Interviewer: The target is a putative exodeoxyribonuclease VII small subunit from Pseudomonas: MSSDVRATYEENAAFIKATVERLERGEVSIDELESIAAQMSQSFQFCQDRLAKTRQVVAETMKQAAPASDC

The starting nanobody, numbered sequentially along its chain, is: QVQLQESGGGLVQPGGSLRLSCAASGDLSSLIMAGWYRQSPGKQRELVATILNEGFVIHVYSVKGRFTISRENAKNAWYLQMNSLKPEDTGVYYCHAAFSGSRSSWGQGTQVTVSS

Backbone model:
């Protein structure tokens, strides 16, 4: 298939971390820049989407787990 | 067709500050990254700082703690606040935008000179 998409939060977070380190060291050439930008955006979006879903699940669980309770 | 225009460059003494501005015109809906590059005399153009459309900020180590990139979405602009400037920061500073579909735009550059 045309591209390997990083499938897990951990894989995408590791890619972001490694790519950030390359950028901070100045190790990304101008020729690579557009590809790197696209890949970083894709991985960042993946991670944000997973976090947003996790926040939704936690919020819904907390509503169900803590109705106005009698102690 | 995004056009970028830099402003804010100039001559400043070591230890001084400058604020660069990049104004963008055109369609930014596919923007991925917005940033600043510089080209020092005799060197290749290199990254200084960039901000992803999602808000994540990256500064190269040589400017970390001294420079701050920021973005103002309402004005289609991003900025580079440069503090504690050093002679090695001298160069032409270019704003840059990368878009989906492997497209990018560059400004024409603004000169920053740090010397006594």

Designer: Every structure and outcome here is a prediction, and none rests on a binding measurement.

Interviewer: What does R103L do? The binder's R103, in CDR3, only grazes the target's E34.

Designer: Predicted affinity is about the same, so the starting design remains the current lead. Leucine also just brushes E34, which suggests that arginine's charge contributes little.

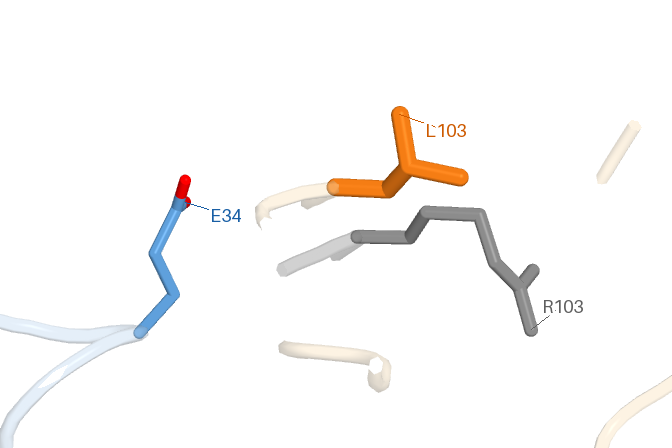
R103L is shown beside E34, with the old side chain gray, the new one orange and the target blue. Here and below, any dashes link polar atoms that lie close in one sampled model; the text goes by what most predictions agree on, which may be fewer bonds.

Interviewer: And R103E, which reverses the charge at that glancing contact?

Designer: It is predicted to be tolerated, with no gain. Glutamate could repel the target's E34, but they hardly meet, probably too little for it to matter.

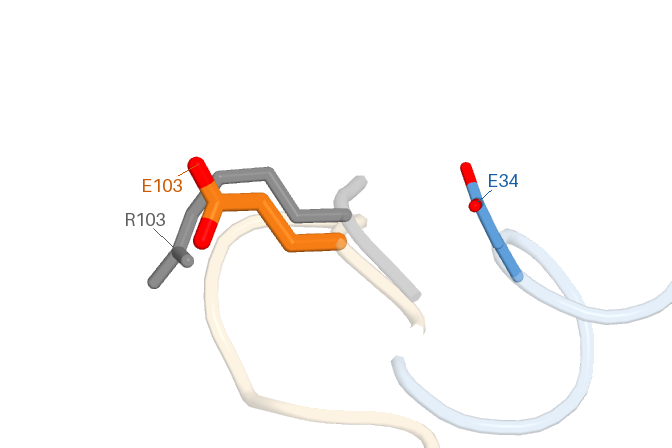
R103E is shown with the target's E34.

Interviewer: What about R103K, keeping the positive charge near the target's E34?

Designer: The predicted effect is neutral. Lysine makes the same marginal contact and forms no salt bridge.

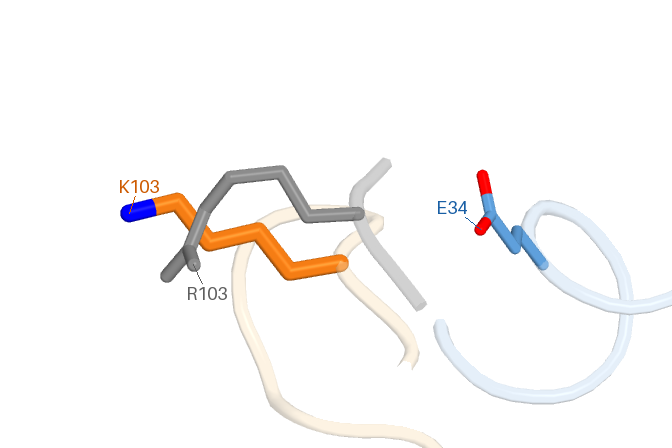
R103K appears next to the target's E34.

Interviewer: The neighboring binder residue, S102, also skims the target's E34. How does S102D fare?

Designer: Affinity is expected to hold steady, and the current lead stays. Aspartate brushes the target's E34 and S35, apparently too lightly to help or hurt.

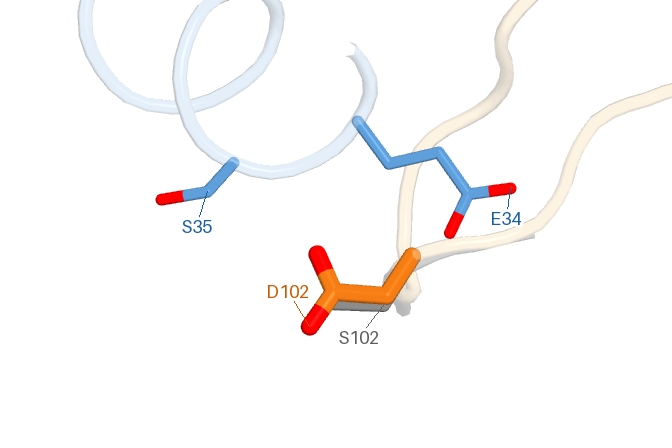
S102D is drawn with the target's E34 and S35.

Interviewer: In CDR1, the binder's I32 rests against the target's A37, A38 and S41. What happens with I32L?

Designer: This mutant is predicted to bind more tightly and becomes the current lead. Leucine lies against A37 and A38, without the S41 contact in this model. Its branch sits farther from the backbone and may fit the small alanines better, though the contacts alone don't explain the gain.

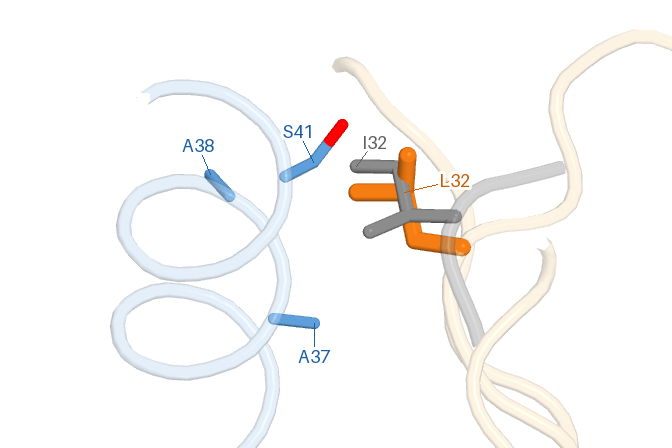
I32L is shown with the target's A37, A38 and S41.

Interviewer: The binder's F56, in CDR2, contacts the target's V20 and F44. What does F56V do?

Designer: Predicted affinity rises, so V56 is carried forward with L32. Valine keeps F44 but loses V20, and the binder's L52 loses the target's M40. Lost contacts don't account for an improvement; perhaps the ring was too bulky beside F44.

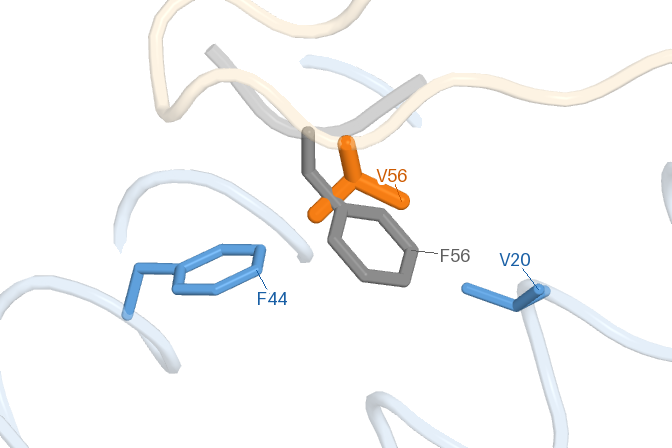
F56V appears with the target's V20 and F44.

Interviewer: In CDR3, the binder's S104 lies against the target's E34 and hydrogen-bonds to it. What about S104V?

Designer: The substitution is expected to reduce affinity and is dropped. Valine scarcely reaches E34, and the hydrogen bonding is gone. The binder's M33, Y37 and L52 gain contacts with the target's L33, I30 and M40 respectively, without compensating. A branched, nonpolar side chain may be awkward beside this carboxylate.

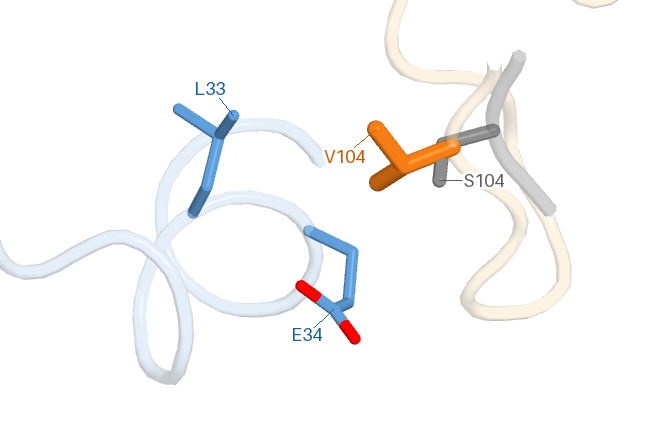
S104V is drawn with the target's L33 and E34.

Interviewer: The binder's M33, in CDR1, sits against the target's A37. How does M33L compare?

Designer: It is predicted to be tolerated, but the current lead keeps methionine. Leucine holds the A37 contact, and the binder's L52 regains the target's M40. Either hydrophobic side chain seems able to cover the alanine.

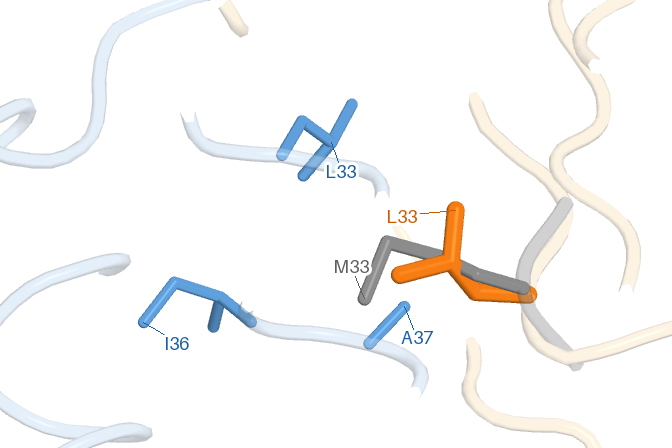
The binder's M33L is shown with the target's L33, I36 and A37.

Interviewer: What about L52F together with R103K? The binder's L52, in CDR2, contacts the target's F44, while R103 grazes E34.

Designer: The pair is predicted to be advantageous, and both enter the current lead. F52 spans the target's L23, M40 and F44, while K103 stays marginal. The binder's M33, L47 and W106 also gain the target's L33, V28 and I30 respectively. Since R103K alone was neutral earlier, the likely cause is the larger ring filling a hydrophobic patch.

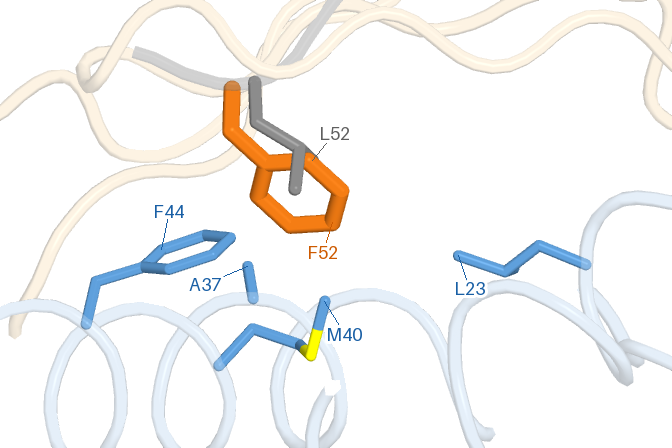
L52F appears with the target's L23, A37, M40 and F44.

Interviewer: In the current lead, L32 touches the target's A37 and S41, and S104 bonds to E34 through both backbone and side chain. What do L32Y and S104M do together?

Designer: Predicted affinity falls sharply, and neither is kept. Tyrosine contacts the target's A37, A38 and S41, while methionine lies against its L33 and E34 without hydrogen bonds. The binder's L47 loses the target's V28, and W106 loses its I30 and L33. The added bulk may displace the binder, but I can't divide the blame between the substitutions.

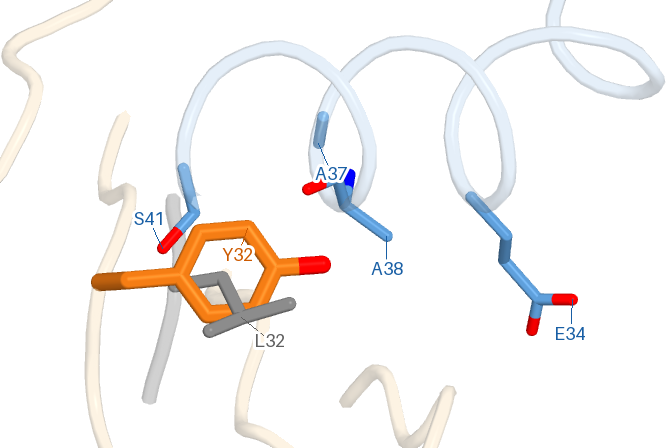
L32Y is shown with the target's E34, A37, A38 and S41.

Interviewer: And S102G, where the binder's serine only brushes the target's E34?

Designer: No real change in affinity is predicted, so serine stays. Glycine is just as peripheral, suggesting that this side chain does little at the interface.

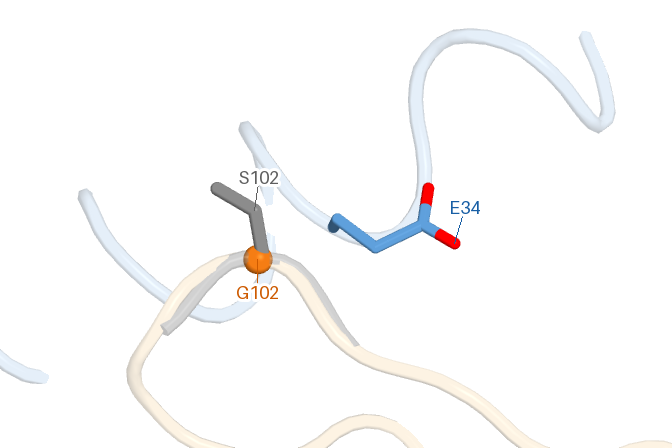
S102G is drawn beside the target's E34.

Interviewer: What does L32G do, removing the binder's leucine from the target's A37 and S41?

Designer: The mutant is predicted to bind more weakly and is set aside. Glycine makes no consistent contact with the target. This position probably needs enough side chain to cover the helix surface around A37.

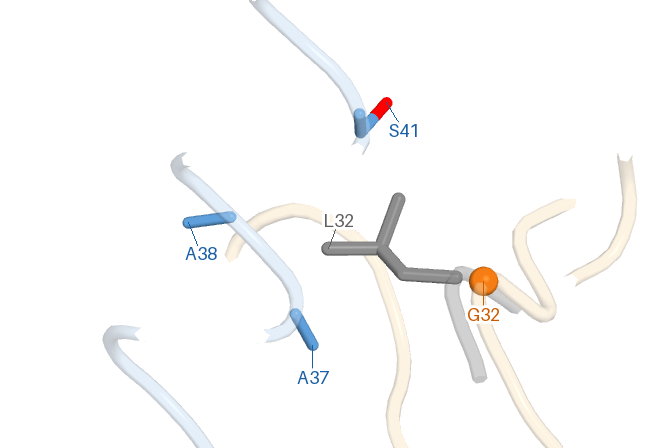
L32G appears with the target's A37, A38 and S41.

Interviewer: How about I58V with S104G? The binder's I58, in CDR2, contacts the target's V20, L23 and E24, and S104 hydrogen-bonds to E34.

Designer: Together they are predicted to be tolerated, leaving the current lead unchanged. Valine retains all of isoleucine's partners, glycine hardly touches E34, and the binder's L32 loses the target's S41. Unless V58 offsets a loss, the hydrogen bonds at 104 are dispensable. The earlier trouble with valine at 104 may therefore reflect its size or shape.

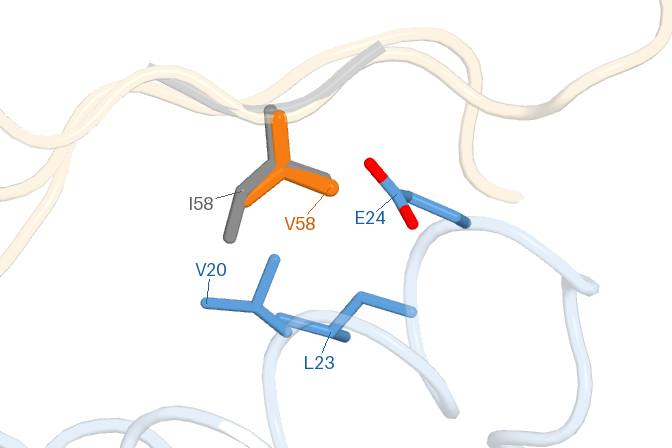
I58V is shown with the target's V20, L23 and E24.

Interviewer: The binder's K103 skims the target's E34. What happens if K103R restores arginine?

Designer: The predicted effect is neutral, and lysine stays. Arginine again makes only a glancing contact. This mutant retains F52 without K103, supporting L52F as the source of that pair's gain.

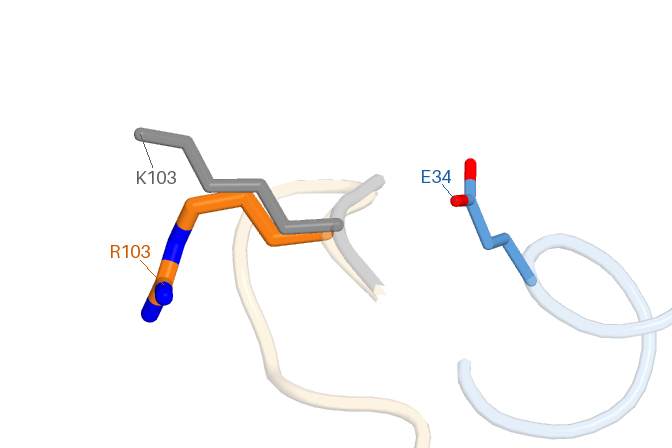
K103R is drawn with the target's E34.

Interviewer: The binder's F52 lies against the target's L23, M40 and F44. What does F52Y do?

Designer: It is predicted to be severely damaging, so phenylalanine remains. Tyrosine keeps M40 and F44 and hydrogen-bonds to the backbone of the target's S41, but loses L23. Accommodating the hydroxyl probably shifts the ring out of its hydrophobic seat, at a cost the new bond doesn't repay.

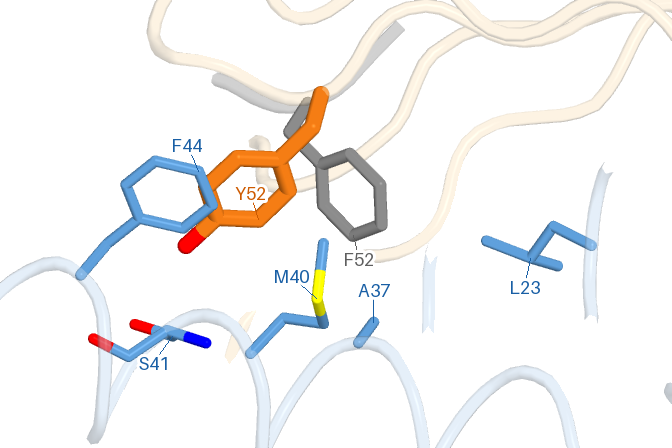
F52Y appears with the target's L23, A37, M40, S41 and F44.

Interviewer: What about E54H with S104N? The binder's E54, in CDR2, rests on the target's F44, and S104 hydrogen-bonds to E34.

Designer: The predicted effect is strongly negative, and both are discarded. Histidine still contacts F44. Asparagine keeps a side-chain hydrogen bond to E34, but the backbone bond disappears. The binder's M33 and L47 also lose the target's L33 and V28 respectively. A larger residue at 104 may again be unwelcome, although H54 could equally be responsible.

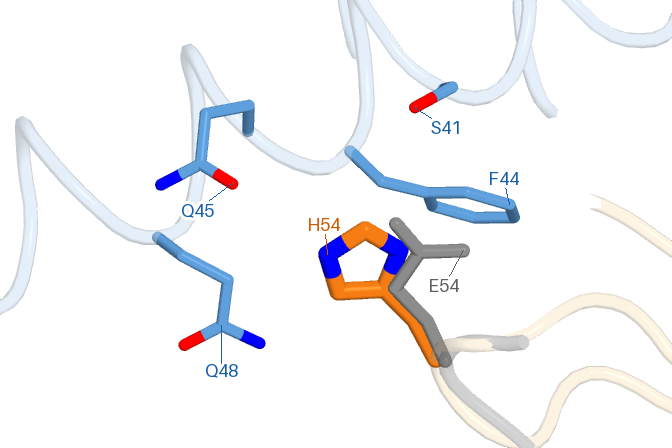
E54H is shown with the target's S41, F44, Q45 and Q48.

Interviewer: Which design comes out best overall?

Designer: The one carrying I32L, L52F, F56V and R103K. It is predicted to bind far more tightly than the start, with moderate confidence in the modelled interface. Its sequence is: QVQLQESGGGLVQPGGSLRLSCAASGDLSSLLMAGWYRQSPGKQRELVATIFNEGVVIHVYSVKGRFTISRENAKNAWYLQMNSLKPEDTGVYYCHAAFSGSKSSWGQGTQVTVSS

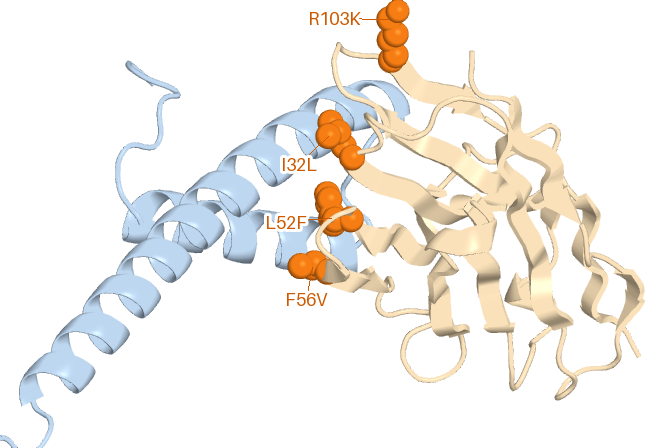
The whole final complex is shown with the target pale blue, the binder pale orange and the side chains that differ from the start as orange spheres.

Interviewer: What does this target want from a binder?

Designer: The predictions favor well-fitted hydrophobic side chains against its helices. On the binder, that means phenylalanine at 52 across the target's L23, M40 and F44, valine rather than phenylalanine at 56 beside F44, and leucine at 32 over A37. Methionine or leucine serves at binder position 33, and isoleucine or probably valine at 58. Position 104, facing the target's E34, appears to need something small: serine, or possibly glycine. Positions 102 and 103 accept every replacement tried.

The binder's framework also takes part in the model, although no substitution tests it. Y37, R45, L47 and W106, with H96 from CDR3, cover the target's L23, V28, I30 and L33. The target's E24 contacts the binder's V60, hydrogen-bonds to Y61 and forms a salt bridge with K64.

The predictions argue against a hydroxyl on the ring at binder position 52, glycine at 32 and valine at 104. They also disfavor L32Y with S104M and E54H with S104N, though only as pairs. Fit seems to matter more here than an extra contact or hydrogen bond.